The binder covers a surface of PTS sugar transporter subunit IIA, from a Burkholderiaceae bacterium, where helices, a short stretch of strand and nearby loops meet, mixing hydrophobic and charged side chains. It is a nanobody that engages mainly through its CDR3 loop.

Target sequence: MDQSLLGKQDVLLDLDCQDRQGMFEAVGRYCQEQRGIAADTVVKSLAARETLGSTGLGQGVAVPHARVSGLTEPVTLFVRPKTPIAFGAPDGNPVQSFFFLLAPLDANERHLQILADVAEQLSGSQFRTQLGVSTSKEEICHLFPTRGAGAGAGVRA

Starting nanobody: QVQLQESGGGLVQAGGSLRLSCAASGSIFSRNTMGWYRQAPGKQRELLASISSGGSTDYADSVKDRFTISRDNAKNTVYLQINSLKPEDTAVYYCNSIRRLRGPILWEYWGQGTQVTVSS

Predicted complex (target, then binder):
């Protein structure tokens, strides 16, 4: 695994939030700490994206995403709130597993393909079951495929 | 770099009309669905109207008798004609452009917004 979508720092478990706004605020703080982007900018970008329709997939999973001013590289982040939250998913169920993609303003459709591949995994009942019982950040990181595995990893240092 | 630029907002008396314009770069106009939204203070941003690259339109029920969306492909510009304005139409009006991959997965582009204020 030369390159992973998620490191352990990119997994937020048992997040104590009551609703979507609280979750987006926590993600914003994460981005500010890790990438220096104002937390409010992240929150506003995610909220604006959700006005175009929920990014909930049903079955307790969602793929929130947005282009965010000031980012130079994408951020991928897995979030599990302590209690499932209402997210406007098409099946009406609350969501407990969130895979975020935050991208630079010049992001293109190739960046969305990463998220589309994750969404396909999340549509599988066996994958969702395995994800739902995972309690370790390391275990969760290993459940998600490396970006561009076999197709050329990102820039190596 | 400016990707979407709204104009045409302002102060208008109830019953009046405005025409909002949104100029876009060609790369985010020609194949994209263009839309108009509004957001009043303390409220969620709401969809008013959208128009596909092929010209198909969709309107929120609350405005469909008063608002008309159109696009001019030669100018990469989308318009919103807003008639019979009411004080409750007071909001910031946003233009957007959507490139959808599939399902809920899309890139969105937003303008900075233009203020519409309707006096009673």
């Amino acid at each position: 695994m030369d390159q992973s979508l998620l490191g352990k720092q990119d997994v937020l478990l048992d997040l104590d939030c009551q609703d979507r706004q609280g979750m987006f605020e926590a993600v914003g703080r994460y981005c500010q700490e890790q990438r220096g982007i104002a937390a409010d900018t992240v929150v506003k970008s995610l909220a604006a994206r959700e006005t175009l329709g929920s990014t909930g997939l049903g079955q307790g999973v969602a793929v929130p995403h947005a282009r965010v001013s000031g980012l130079t590289e994408p951020v991928t982040l897995f979030v599990r709130p302590k209690t499932p939250i209402a997210f406007g998913a098409p099946d009406g169920n609350p969501v407990q597993s969130f895979f975020f993609l935050l991208a630079p303003l010049d992001a293109n459709e190739r960046h969305l393909q990463i998220l589309a591949d994750v969404a396909e995994q999340l549509s599988g009942s066996q994958f969702r079951t395995q994800l739902g019982v995972s309690t370790s950040k390391e275990e969760i990181c290993h459940l998600f495929p490396t970006r561009g595995a076999g197709a050329g990893a990102g820039v190596r240092a | 770099q400016v990707q979407l630029q709204e104009s045409g907002g302002g102060l208008v008396q109830a019953g009046g009309s405005l025409r909002l314009s949104c100029a876009a770069s060609g790369s985010i106009f020609s194949r994209n669905t263009m839309g108009w939204y509004r957001q009043a203070p303390g409220k969620q941003r709401e969809l008013l109207a959208s128009i596909s690259s092929g010209g198909s339109t969709d309107y929120a029920d609350s405005v469909k008798d008063r608002f008309t969306i159109s696009r001019d492909n030669a100018k990469n510009t989308v318009y919103l004609q807003i008639n019979s304005l009411k004080p409750e139409d007071t909001a910031v009006y946003y233009c957007n452009s959507i490139r959808r991959l599939r399902g809920p997965i899309l890139w969105e582009y937003w303008g900075q917004g233009t203020q519409v204020t309707v006096s009673s």

Residues are numbered sequentially along each chain, not by an antibody scheme. Every structure and outcome here is computed, with no assay behind it. Each candidate mutates the best design so far and is compared with it.

## Positions 106 and 108

How do L106R and E108W together alter the interaction? It is predicted to be greatly diminished.

Both original CDR3 residues lie against the target's R49 and form backbone hydrogen bonds, L106 to its H65 and E108 to its R67. The candidate has no reliable pose. Charge repulsion or bulk could be responsible, but the pair cannot separate them.

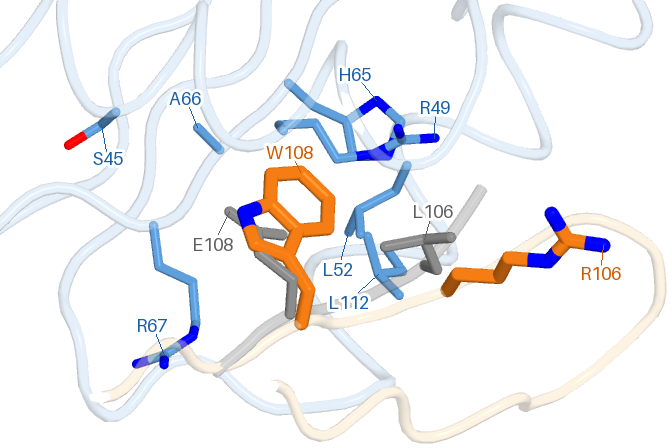
L106R and E108W overlaid on the earlier pose near target R49, H65 and R67, with old side chains gray, new ones orange and target residues blue. Dashes in these pictures mark polar contacts in a single prediction; the description keeps to bonds found in a majority of the models.

## Position 106

Is the effect of L106T on affinity positive, negative or null? Negative, by prediction.

Threonine keeps the backbone bond to the target's H65 and hydrogen-bonds to its R49. Despite contacts gained elsewhere, this apparently does not repay the loss of leucine's packing against R49.

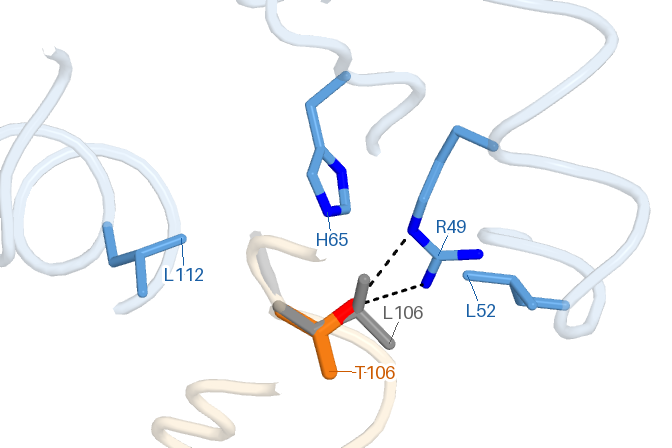
L106T with target R49 and H65.

## Position 108

Is there any binding benefit from E108P? None; it is a large predicted liability.

Glutamate rests against the target's R49 and L52 while its backbone bonds to R67. Proline lacks an amide hydrogen and constrains the chain, which may explain why no dependable pose emerges.

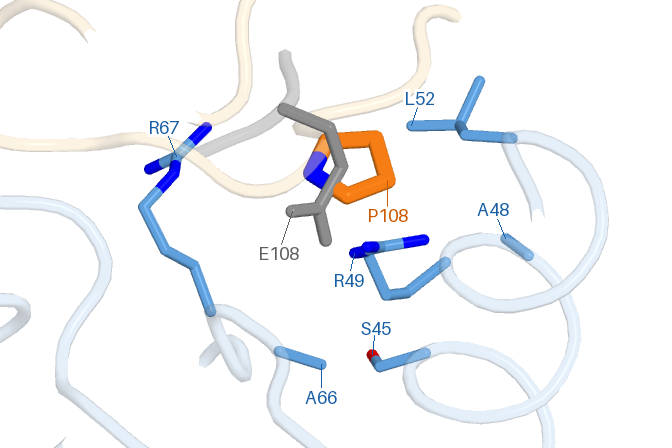
E108P overlaid on the earlier pose near target R49, L52 and R67.

## Positions 99 and 101

Is the R99K, L101E candidate an upgrade or a downgrade? A predicted downgrade.

Lysine preserves arginine's salt bridge to the target's E109. At 101, a leucine touching the target's L112 and Q113 becomes an acid that meets A116 but sits near the like-charged E109. That repulsion is the likelier culprit, though neither mutation is isolated here.

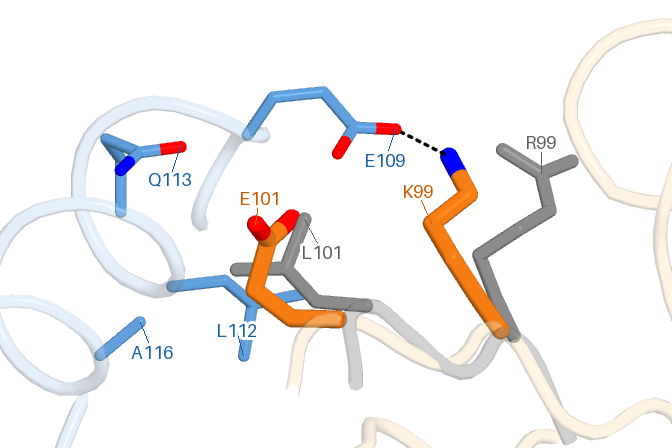
R99K and L101E with target E109, L112, Q113 and A116.

## Position 107

What happens to binding with W107L? It is predicted to improve.

Tryptophan spreads across the target from H65 to L112 and bonds to its N108 backbone. Leucine touches only the target's R67, N108 and L112, but binder R102 gains a salt bridge to target E120, and binder L106 reaches target L52. Perhaps the smaller residue lets the loop settle. W107L is carried forward.

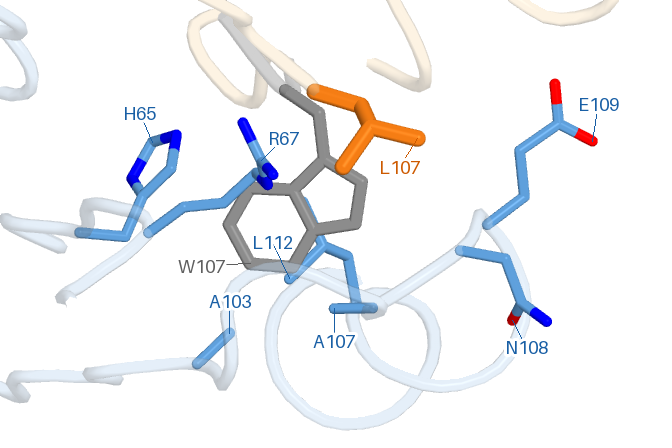
W107L with target H65, R67, N108 and L112.

## Position 109

How does Y109R alter the interaction? It is diminished in the model.

Tyrosine lies against the target's R67. Arginine finds a hydrogen bond to the target's L105 backbone, but brings positive charge beside R67, which probably outweighs it.

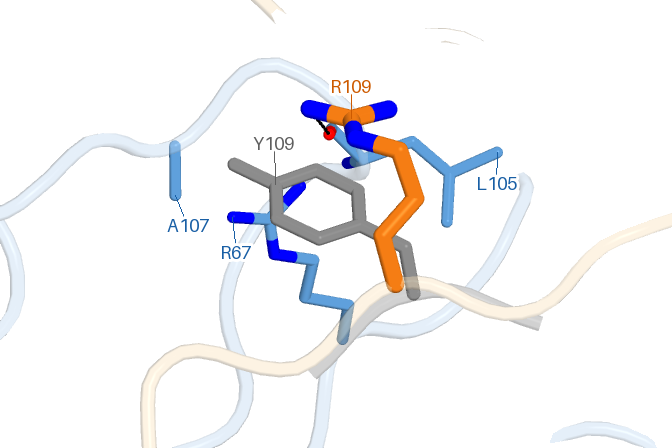
Y109R with target R67 and L105.

## Position 101

Is the effect of L101I positive, negative or null? The computed effect is positive.

Both isomers contact the target's E109 and L112. Elsewhere, binder R102 gains a hydrogen bond to the target's A116 backbone, while binder P104 loses touch with target T55. The contacts offer no clear explanation. L101I joins the best design so far.

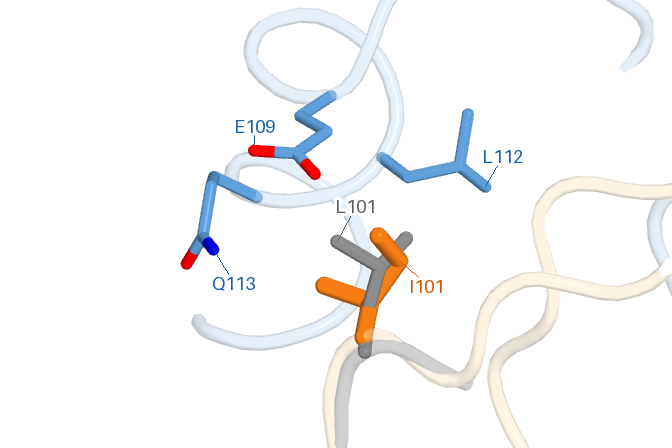
L101I with target E109, L112 and Q113.

## Position 105

Does I105Y bring any benefit? No, it is predicted to do serious harm.

Isoleucine nestles among the target's H65, L112, L115 and A116. Tyrosine is probably too large and polar for this mostly hydrophobic pocket, and the candidate cannot be placed with confidence.

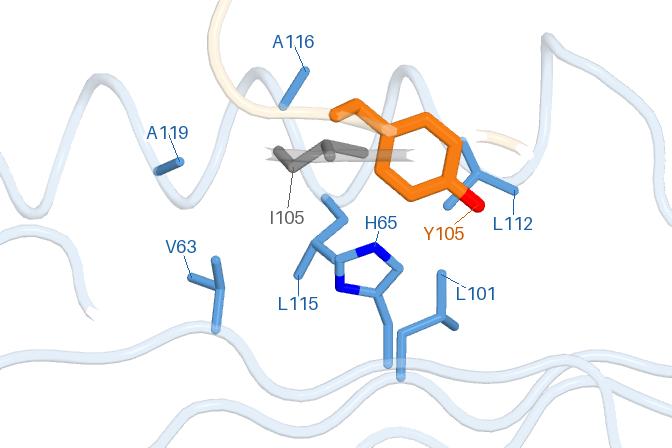
I105Y overlaid on the earlier pose near target H65, L112, L115 and A116.

## Positions 58 and 107

Is D58N with L107N an upgrade or a downgrade? An upgrade, as modelled.

Position 58, in CDR2, makes no stable target contact either way. At 107, leucine's packing against the target's R67 and N108 gives way to a hydrogen bond with R67 and contact with L112. Binder Y109 also gains a bond to R67, while binder Q3 loses one. Polar pairing with this arginine plausibly helps, though D58N may contribute. Both mutations are kept.

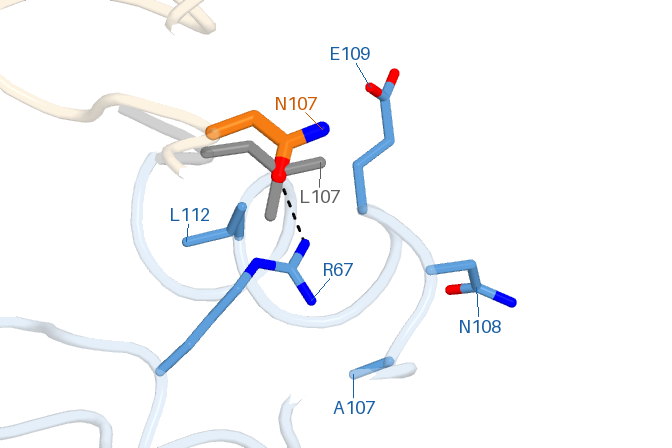
L107N with target R67, N108 and L112.

## Position 102

What happens if we make R102T? Predicted binding is roughly unchanged.

Threonine still touches the target's A116, but gives up arginine's bond to that backbone and its salt bridges to D117 and E120. Those pairings seem to add little, perhaps because water competes for them. The best design so far keeps R102.

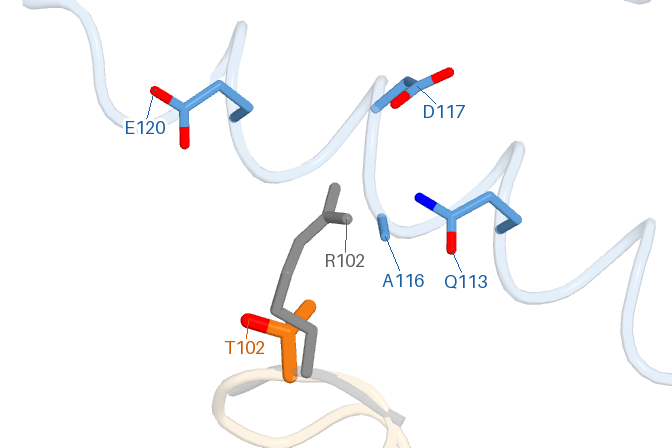
R102T with target A116, D117 and E120.

## Positions 105 and 109

How do I105M and Y109A alter the interaction? The model has it sharply diminished.

Flexible methionine replaces the branched isoleucine in the target's pocket, and alanine removes the ring and hydroxyl that engage its R67. No convincing pose remains, and either change could be responsible.

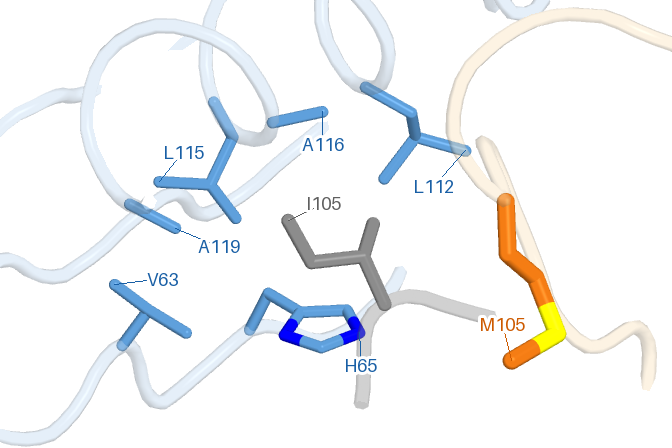
I105M overlaid on the earlier pose near target V63, H65, L112 and L115.

## Positions 102 and 109

Is R102G with Y109D positive, negative or null for affinity? Strongly negative, by prediction.

Glycine loses arginine's hold on the target's A116, D117 and E120. Aspartate trades tyrosine's packing and hydrogen bond for a salt bridge to the target's R67. Since R102T is tolerated, the cost may come from glycine's flexibility, the missing ring, or both.

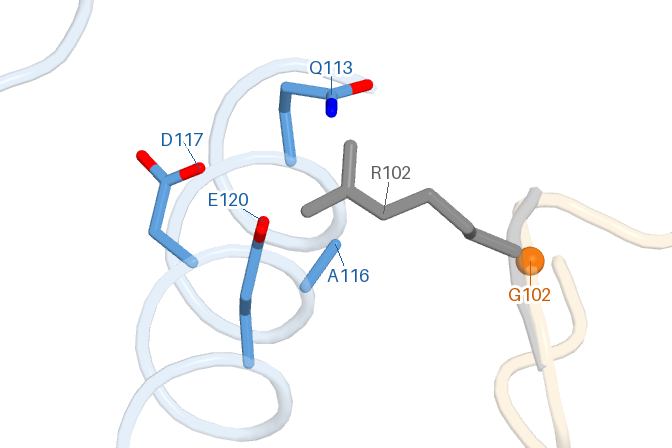
R102G with target A116, D117 and E120.

## Position 101 again

Is anything gained from I101E? No, it is a major computed liability.

Isoleucine touches the target's E109, L112 and Q113. Glutamate keeps L112 but puts negative charge beside E109, and binder R102 loses its bond to the target's A116 backbone. This lone mutation supports the earlier suspicion of repulsion.

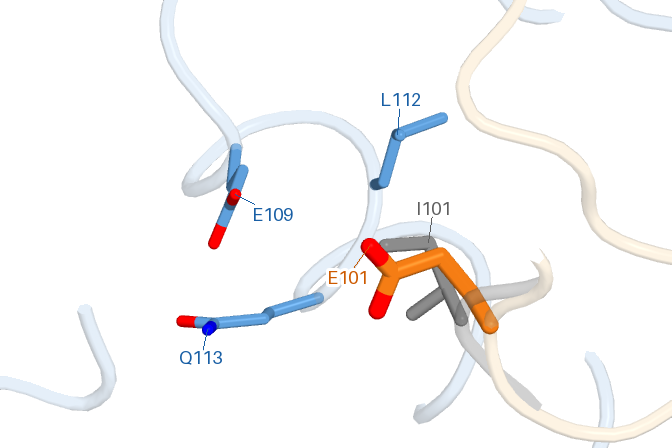
I101E with target E109, L112 and Q113.

## Positions 107 and 108

Is N107F with E108D an upgrade or a downgrade? A steep predicted downgrade.

Phenylalanine covers more of the target, including A103, A107 and H111, but forfeits asparagine's hydrogen bond to R67. The shorter aspartate loses the target's R49 and part of glutamate's bonding to R67, and binder Y109 loses its R67 bond too. The disrupted network probably matters, though the blame cannot be divided.

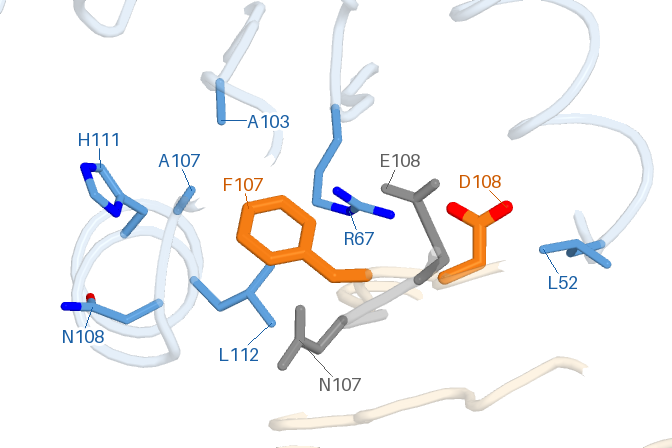
N107F and E108D with target L52, R67, A107 and H111.

## Position 109 again

What happens with Y109I? Binding is expected to weaken.

Tyrosine both leans on the target's R67 and hydrogen-bonds to it, whereas isoleucine only grazes it. Hydrophobicity alone seems a poor substitute for a flat ring with a hydroxyl.

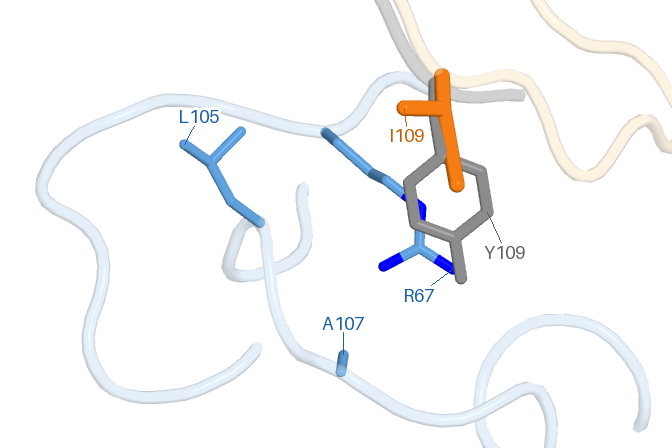
Y109I with target R67, L105 and A107.

## Position 104

How does P104D alter the interaction? It is predicted to be severely diminished.

Proline sits against the target's T55 and L57, with its backbone bonded to R49. Aspartate yields no trustworthy pose, perhaps because it loosens the loop and brings charge to a nonpolar contact.

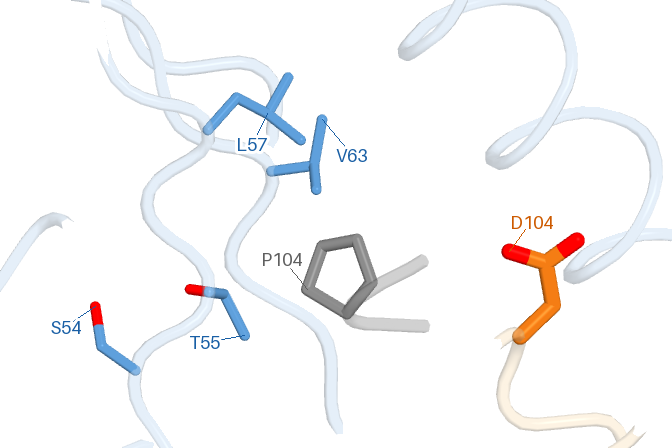
P104D overlaid on the earlier pose near target T55 and L57.

## Position 108 again

Is E108W on its own positive, negative or null? Heavily negative in the model.

Glutamate fits against the target's R49 and L52 and hydrogen-bonds with R67. With tryptophan the pose is uncertain, as it is with proline, suggesting a site sensitive to both bulk and backbone shape.

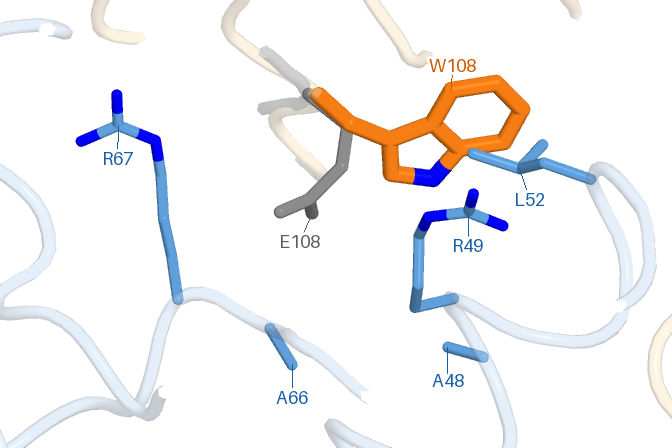
E108W overlaid on the earlier pose near target R49, L52 and R67.

## What this target wants

The best design overall carries D58N, L101I and W107N, the last reached by way of leucine. Its modelled interface is confident, and it is predicted to bind far better than the start.

Final nanobody: QVQLQESGGGLVQAGGSLRLSCAASGSIFSRNTMGWYRQAPGKQRELLASISSGGSTNYADSVKDRFTISRDNAKNTVYLQINSLKPEDTAVYYCNSIRRIRGPILNEYWGQGTQVTVSS

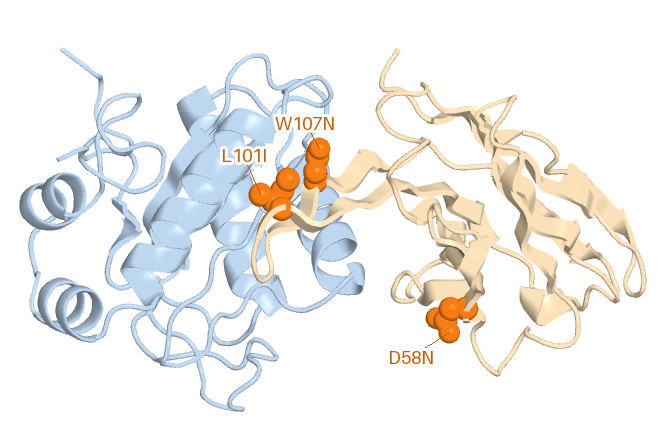
The final complex, with the target pale blue, the binder pale orange and side chains that differ from the start as orange spheres.

The predictions favor a CDR3 with compact hydrophobic anchors: I101 against the target's L112, P104 against its T55 and L57, I105 in its pocket of V63, H65, L112, L115 and A116, and L106 against its R49 and L52.

Around the target's R67, they favor hydrogen-bonding partners: a small polar residue at binder position 107, glutamate at 108 and tyrosine at 109. A basic residue at 99 pairs with the target's E109, though its value is never tested alone, while 102 accepts threonine as well as arginine.

They disfavor an acid at binder position 101 or 104, threonine at 106, large aromatics at 105, 107 or 108, proline at 108, and arginine or isoleucine at 109. On this surface, fit and compatible charge appear to count for more than added contact.